# Designing a nanobody against an HTH hxlR-type protein

The target is an HTH hxlR-type domain-containing protein from Mycobacteriaceae.

Target sequence: MFVAGRHVRSRPVRDVCALQAVLAIISNKWVPAVFEHLSGATELSYGDLYRRINGASRKMLSATLRNLVRDGLVQRSPRTGPPPQRVYYRLTNLGRSLVDSLDGLHAWADSHVHVIEAARQPRAD

Starting nanobody, numbered sequentially along its chain: QVQLVESGGGVVQPGRSLRLSCAASGSLGDSFTVGWYRQAPGKQRELVASIEVEEDITNYADSVKGRFTISRDNSKNTMYLQMNSLKPEDTAVYYCYAEREIEDDDDEPDLYGYWGQGTQVTVSS

A model of the two together, with the target as the first chain:
Amino acid sequence: MFVAGRHVRSRPVRDVCALQAVLAIISNKWVPAVFEHLSGATELSYGDLYRRINGASRKMLSATLRNLVRDGLVQRSPRTGPPPQRVYYRLTNLGRSLVDSLDGLHAWADSHVHVIEAARQPRAD
Amino acid sequence: QVQLVESGGGVVQPGRSLRLSCAASGSLGDSFTVGWYRQAPGKQRELVASIEVEEDITNYADSVKGRFTISRDNSKNTMYLQMNSLKPEDTAVYYCYAEREIEDDDDEPDLYGYWGQGTQVTVSS
């Protein structure tokens, strides 16, 4: 261990394949918006989500929801009562735990994105 | 409004096969998800098999994988459930289900779920 160096070898090496799989899910442009709106409600209909998520086409929203349902992060709740019945979506327990885990990243981004943006700007001496 | 009519249920011995059909009064091609659910006495209605229509992706409950096959015929607005190697635990009322998006420029586009009346499947020796 070098006195002037960092304690690099004390940090465990982590499997990045699992992290990369999760990052692929949230890298979809519409997933953060779906999570935001579902976090603020018990459940929302498809139309509620469509009206709240600016700029998403119906095709984009439906594909986003389908993938989140397939991944177990969102659940659909078809109703069995008298027709017509809307289809509702909600976060699963797994989906809520992922949203909660992302809160730290969100806070970091809010605090530091301006530093990243400033570093991208050309500097005048 | 979409009407769904199931047929093909009946009483069969274990190990035999049945084919369920579901005729729709509207286009299944406009649906997000079509499929079959079942409900045994005293239990909640559970997904058996589904098709995500736009991407033509099938899903199956673990309890039926390898034994049941869902398919559809777009030209006839009909979907099918081929049930092979039936077991007593498959005994239930089977319901056809479809989700249909309102596609015109109405004020409030949404996704609606529609159910058939159900057809009884009984597997007993």

Every structure here, and every gain, loss or tie, is computed rather than measured.

Mutant 1. Together, F32L, T33D, E103D and Y112H score far below the starting design. In the starting binder, F32 of CDR1 rests against target Y46 and S62, while Y112 of CDR3 lies along target P84, Q85 and R86. Binder T33 and E103 only graze target R76 and R58, respectively. The mutant cannot be placed reliably on the target, so the loss of two large aromatic surfaces is only a possible cause. The start remains the running best.

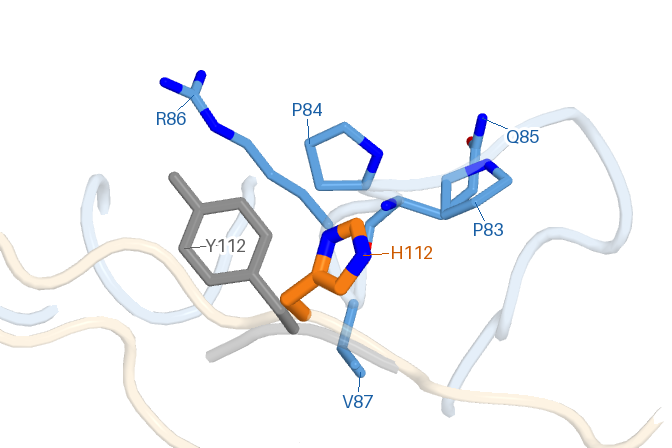
Y112H laid onto the earlier pose, with the old side chain gray, the new one orange and target residues P83 to V87 blue. Throughout, dashed lines are the polar contacts of just the one model drawn; the text follows the consensus of the predictions, so the two can differ.

Mutant 2. The changes T33N, E52D, I57F and E101L are expected to enhance affinity over the start. Binder N33 now settles against target R76. In CDR2, D52 keeps the salt bridge to target R66, and F57 reaches target R70, where isoleucine had no steady contact. In CDR3, L101 trades a salt bridge with target R58 for contact with target Y46. Elsewhere, binder Y37 meets target P78, and binder E54 loses target K59. Aromatic rings suit arginine's flat end, and leucine suits a tyrosine ring, but no single change can take the credit. All four are carried forward.

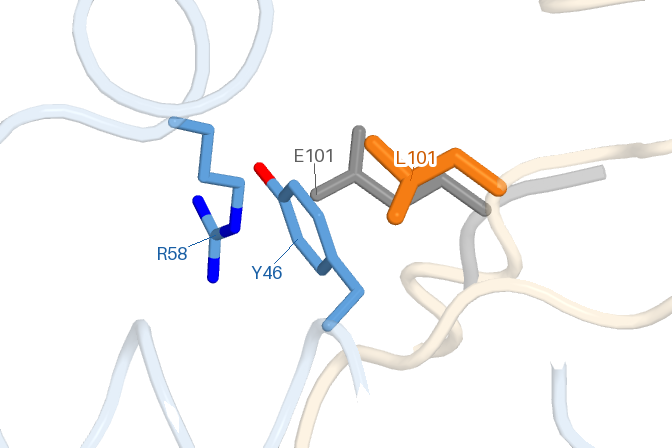
E101L beside target Y46 and R58.

Mutant 3. With E99D and G113T, both in CDR3, the design scores below the running best. The shorter D99 keeps its salt bridge to target R76 but no longer lies snugly against it. T113 retains the backbone hydrogen bond to target Q85 and adds a hydrogen bond to R76. However, binder N33, Y97 and W115 lose contact with target R76, P78 and T80, respectively, suggesting that looser packing outweighs the added bonding.

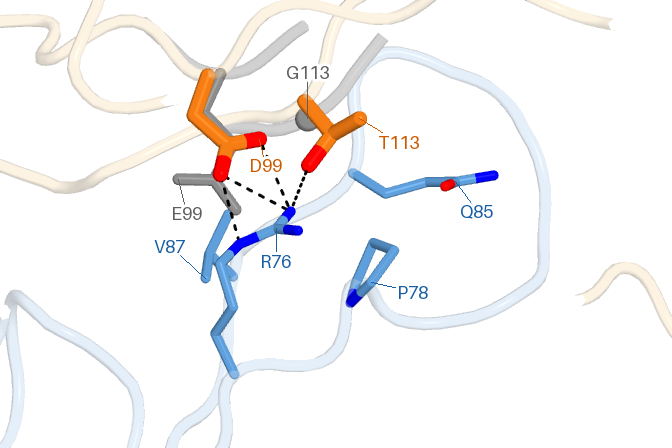
G113T and E99D with target R76, P78, Q85 and V87.

Mutant 4. Pairing E99F with Y112N is expected to reduce affinity sharply. In the running best, E99 touches target R76 and V87 and pairs with the arginine's positive charge, which phenylalanine cannot do. Asparagine offers much less surface than tyrosine to target P84 through R86. Either loss could matter, but there is no dependable model of this complex to distinguish them.

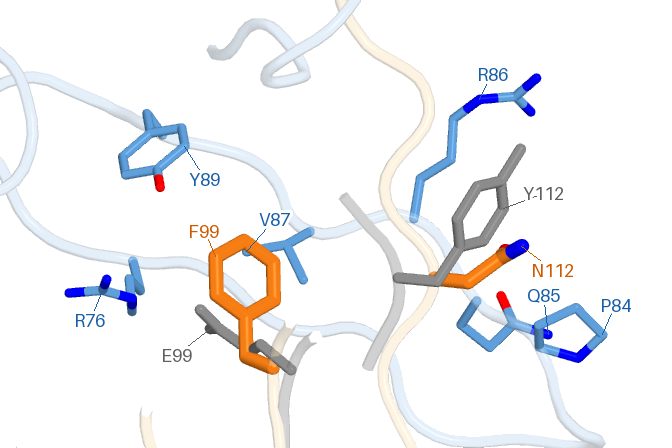
E99F and Y112N overlaid on the earlier pose, near target R76, P84, R86 and V87.

Mutant 5. The combination of F32L, F57I, E108D and G113V scores about level with the running best. L32 only brushes target S62, and I57 gives up target R70. In CDR3, D108 turns a glancing contact with target R51 into a salt bridge, while V113 nestles against target P78, Q85 and V87 with its backbone hydrogen bond intact. Gains and losses may cancel, and this mutant is not carried forward.

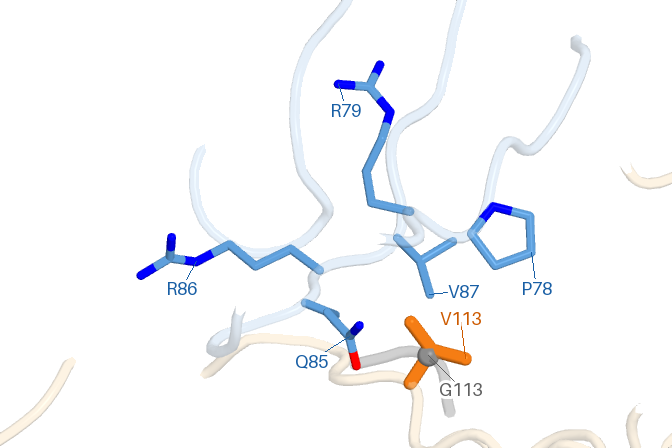
G113V among target P78, Q85 and V87.

Mutant 6. A large reduction in affinity is expected from Y97L and E108D. Binder position 97, at the base of CDR3, still touches target P78, and position 108 still only skims target R51, so the contacts do not explain the drop. E108D also appeared in the neutral mutant 5, which casts suspicion on Y97L without isolating it. An aromatic face often fits a proline ring particularly well.

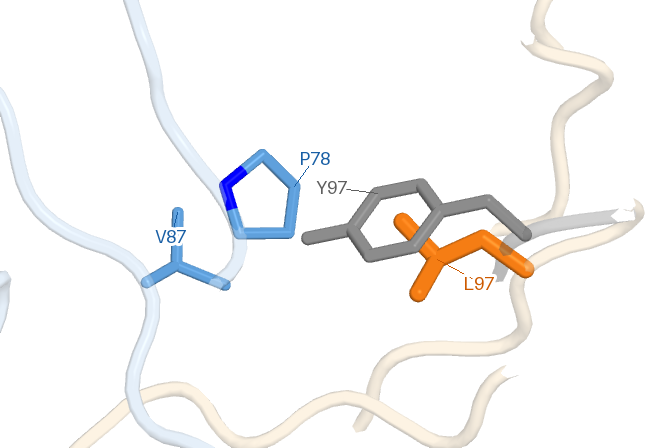
Y97L next to target P78 and V87.

Mutant 7. Y97N with G113K scores far below the running best. The first change removes the ring that lies against target P78. The second puts a long, positive side chain where the binder's backbone bonds to target Q85, in an arginine-rich region. Lost packing and charge repulsion are both plausible, although no trustworthy binding arrangement emerges.

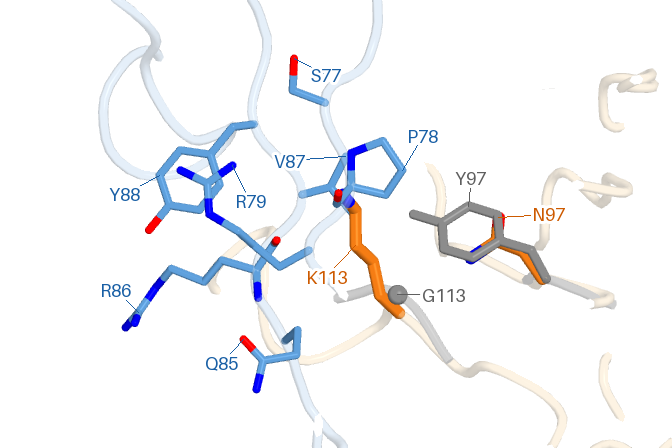
G113K and Y97N placed on the earlier pose, with target P78, R79, Q85 and R86.

Mutant 8. Introducing E99V and D110F is expected to reduce affinity greatly. In the running best, D110 of CDR3 forms hydrogen bonds to target S45 and the backbone of Y46 and G47, plus a salt bridge to target R86. A compact carboxylate suits this polar niche, and phenylalanine can make none of those bonds. V99 likewise cannot form the salt bridge to target R76. The mutant's placement is too uncertain to show new contacts.

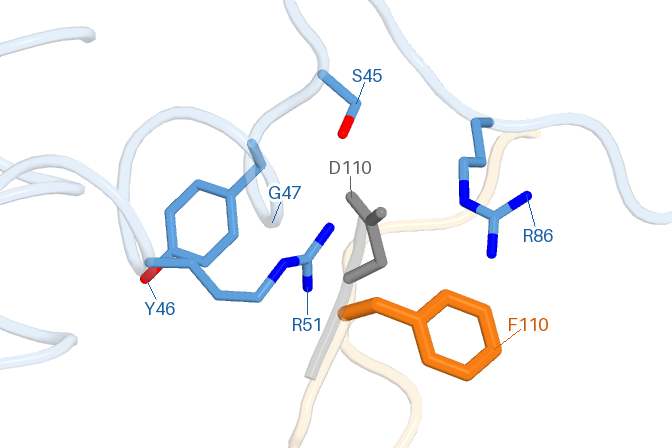
D110F superimposed on the earlier pose, beside target S45, Y46, G47 and R86.

Mutant 9. The pair D110P and Y112V also scores far below the running best. Proline removes the carboxylate that engages target S45 and R86, and it restricts the binder's backbone. Valine offers less cover than tyrosine for target P84 through R86. No reliable complex is predicted, perhaps because this stretch of CDR3 needs both its polar anchor and its aromatic surface.

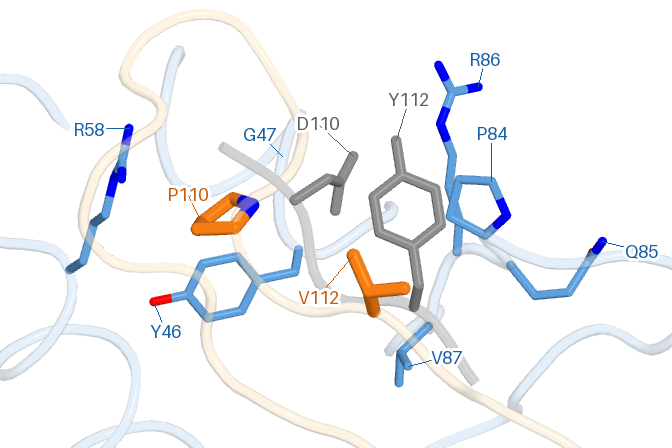
D110P and Y112V with target Y46, G47, P84 and R86.

Mutant 10. Affinity is expected to fall with F32Y and D52R. Binder Y32 gains hydrogen bonds to target S62 but loses the contact that phenylalanine made with target Y46. Binder R52 still touches target R66, but like charges now replace a salt bridge. That repulsion may outweigh the new hydrogen bonds, as may the lost contacts of binder N33 with target R76 and binder W115 with target P78.

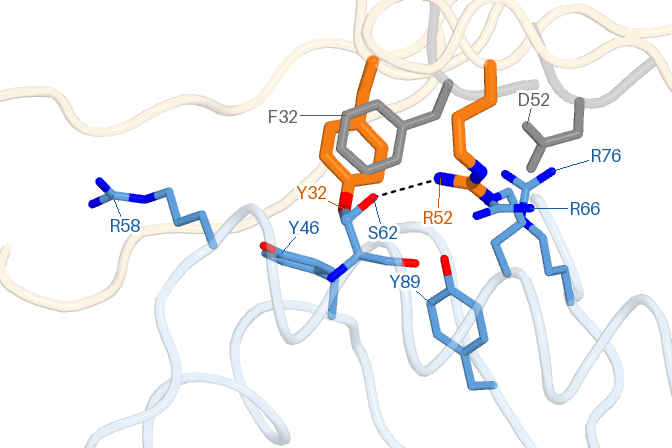
F32Y and D52R near target Y46, S62, R66 and R76.

Mutant 11. Combining N33E, D52I, F57Y and L111E gives a design that scores far below the running best. L111 of CDR3 normally sits among target Y46, V87 and Y89, a largely nonpolar setting where burying glutamate should be costly. D52I also removes the charge partner of target R66, while the other changes alter the side chains facing target R76 and R70. With four changes and no credible model of the complex, the cause stays open.

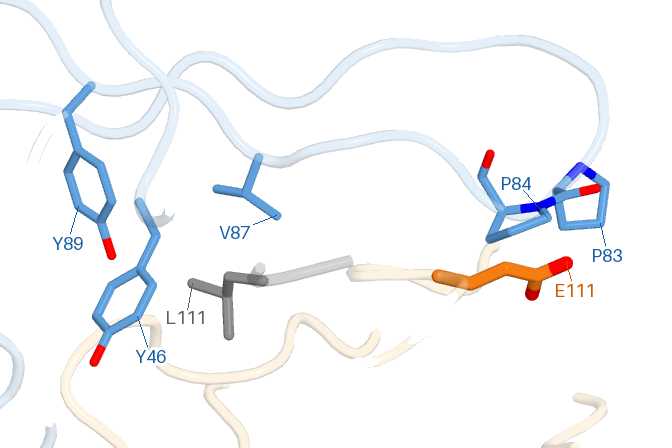
L111E set onto the earlier pose, among target Y46, V87 and Y89.

Mutant 12. E55D and L111I together score above the running best. In CDR2, E55 hardly reached target R66, whereas D55 forms a salt bridge with target R70, as binder D52 now does too. I111 loses target Y89 but keeps its contacts with Y46 and V87, including the backbone hydrogen bond to V87. Better charge pairing around R70 is a reasonable explanation, though neither change is tested alone. Both are carried forward.

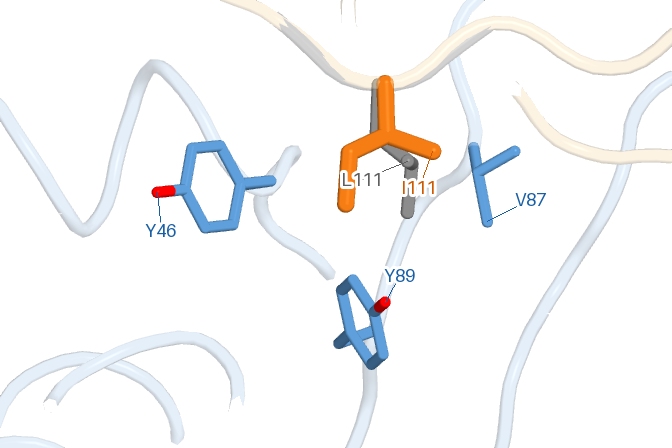
L111I with target Y46, V87 and Y89.

Mutant 13. Adding F32L and G113A is expected to enhance affinity further. L32 has only a faint contact with target S62, where phenylalanine sat more closely, and A113 preserves the backbone hydrogen bond to target Q85. Binder E99 gains close contact with target R76, while binder D110 fits less closely against target G47. Alanine is less flexible than glycine and may steady the backbone, but the contacts offer no clear explanation. Both changes join the running best.

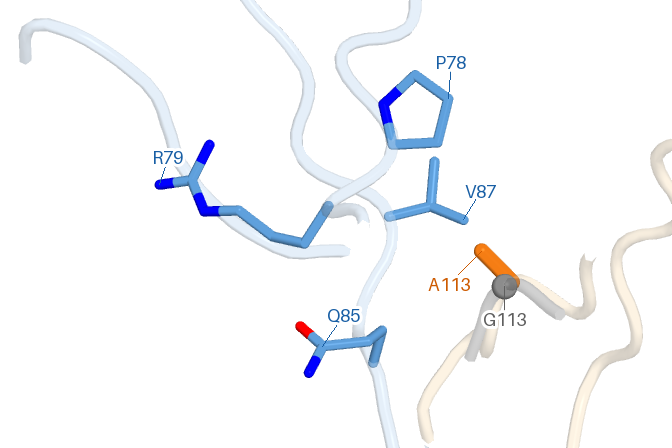
G113A beside target P78, R79, Q85 and V87.

Mutant 14. With D55Q and L101S, the design scores far below the new running best. Neutral Q55 exchanges the salt bridge to target R70 for a hydrogen bond to target N67, and small, polar S101 loses hold of target Y46. Binder D52 also gives up salt bridges to target R70 and R76, gaining one to R66. Both weaker charge pairing and lost nonpolar contact may contribute.

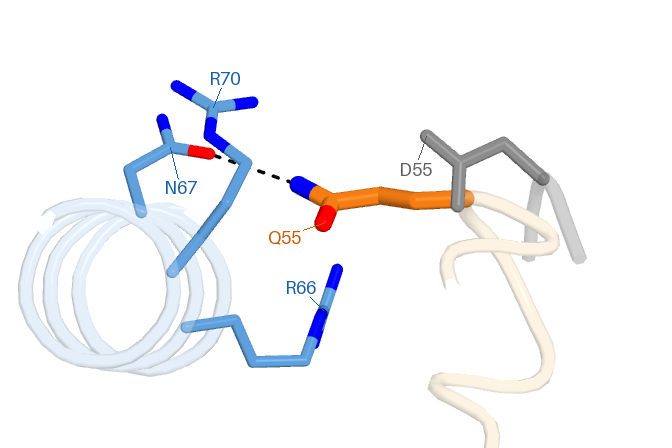
D55Q near target R66, N67 and R70.

Mutant 15. D110Y and Y112W are expected to reduce affinity substantially. Y110 forms a hydrogen bond to target R86, but lacks aspartate's salt bridge there and its hydrogen bonds to target S45 and G47. W112 keeps target P84 and R86 and adds Q85. The extra aromatic surface apparently cannot replace the polar network, in keeping with the other mutants lacking D110.

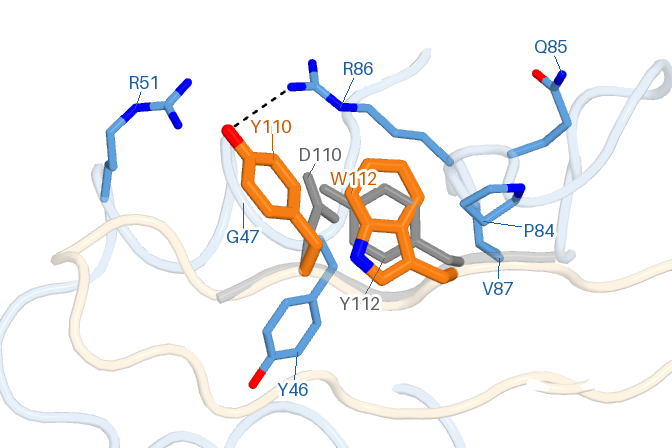
D110Y and Y112W with target G47, P84, Q85 and R86.

Mutant 16. E99D, combined with the reversion I111L, scores far below the running best. L111 makes the same contacts as isoleucine. D99 keeps the salt bridge to target R76 but loses glutamate's close fit against R76 and V87. The binder shifts, and despite some new contacts, its N33 leaves target R76, its R45 leaves target T80 and its D52 loses the salt bridge to target R70. As in mutant 3, aspartate may be too short here.

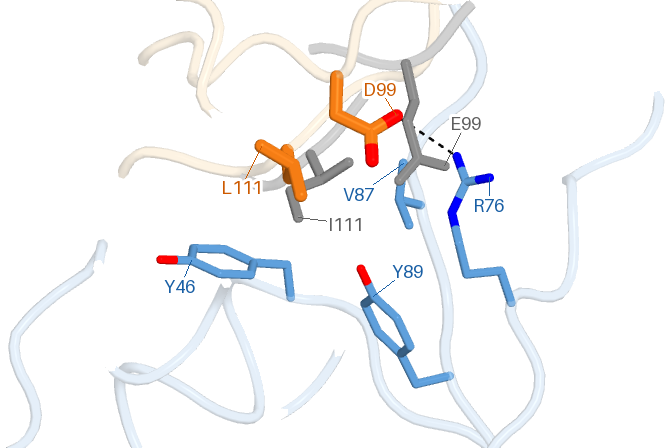
I111L and E99D among target Y46, R76, V87 and Y89.

Mutant 17. Reduced affinity is expected from L101K and D107F, both in CDR3. K101 stays against target Y46 and adds a hydrogen bond to target S62. F107 finds no lasting partner, where aspartate lightly touched target R58, and binder P109 loses target Y46 and Y50. A disturbed loop, or a more positive binder facing a basic surface, could explain the decline. Neither change is kept.

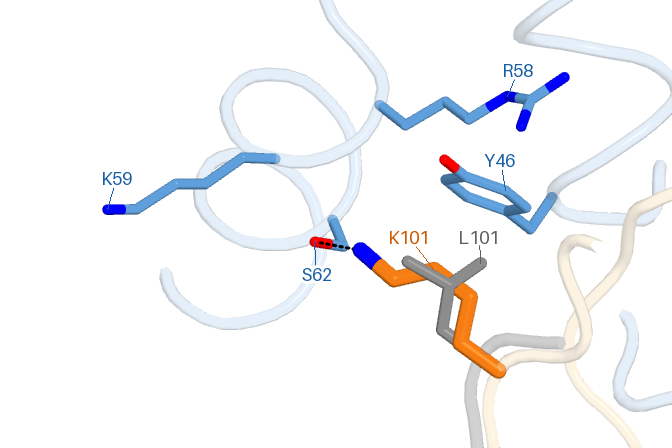
L101K with target Y46, R58, K59 and S62.

The best design overall is mutant 13, which scores far above the start and has a confidently predicted interface. It carries F32L, T33N, E52D, E55D, I57F, E101L, L111I and G113A.

Final sequence: QVQLVESGGGVVQPGRSLRLSCAASGSLGDSLNVGWYRQAPGKQRELVASIDVEDDFTNYADSVKGRFTISRDNSKNTMYLQMNSLKPEDTAVYYCYAERLIEDDDDEPDIYAYWGQGTQVTVSS

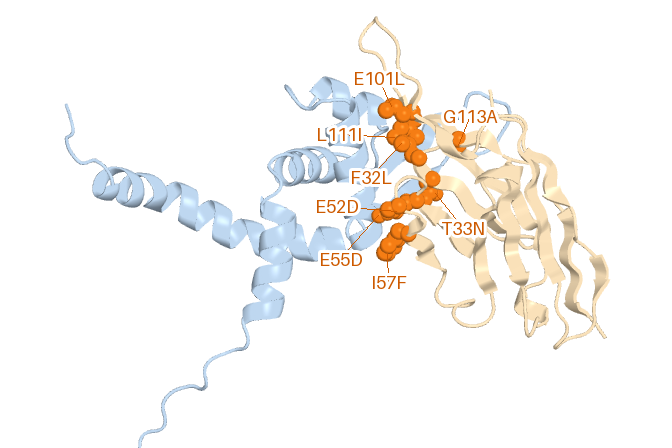
The whole final complex, with the target pale blue, the binder pale orange and side chains that differ from the start as orange spheres.

The predictions favor a binder that meets this target's arginines with well-placed acidic side chains, although every preference is inferred from changes made in groups. In CDR3, they favor aspartate at 110 for target S45, G47 and R86, and the longer glutamate at 99 for target R76. In CDR2, they favor aspartates at 52 and 55, with phenylalanine at 57, around target R70.

Between these charges, the predictions favor close nonpolar contact: leucine at 101 and isoleucine at 111 against target Y46, tyrosine at 97 against target P78, and tyrosine at 112 along target P84 and R86. Binder framework residues Y37, R45 and W115 add contacts around target P78 and T80. The backbones of binder 111 and 113 bond to the target strand at V87 and Q85, with a small alanine suiting 113.

The predictions disfavor replacing binder D110, shortening or neutralizing E99, giving up the tyrosines at 97 and 112, burying a charge at 111, and adding positive charge at 52, 101 or 113. A new hydrogen bond does not appear to make up for losing established packing and salt bridges.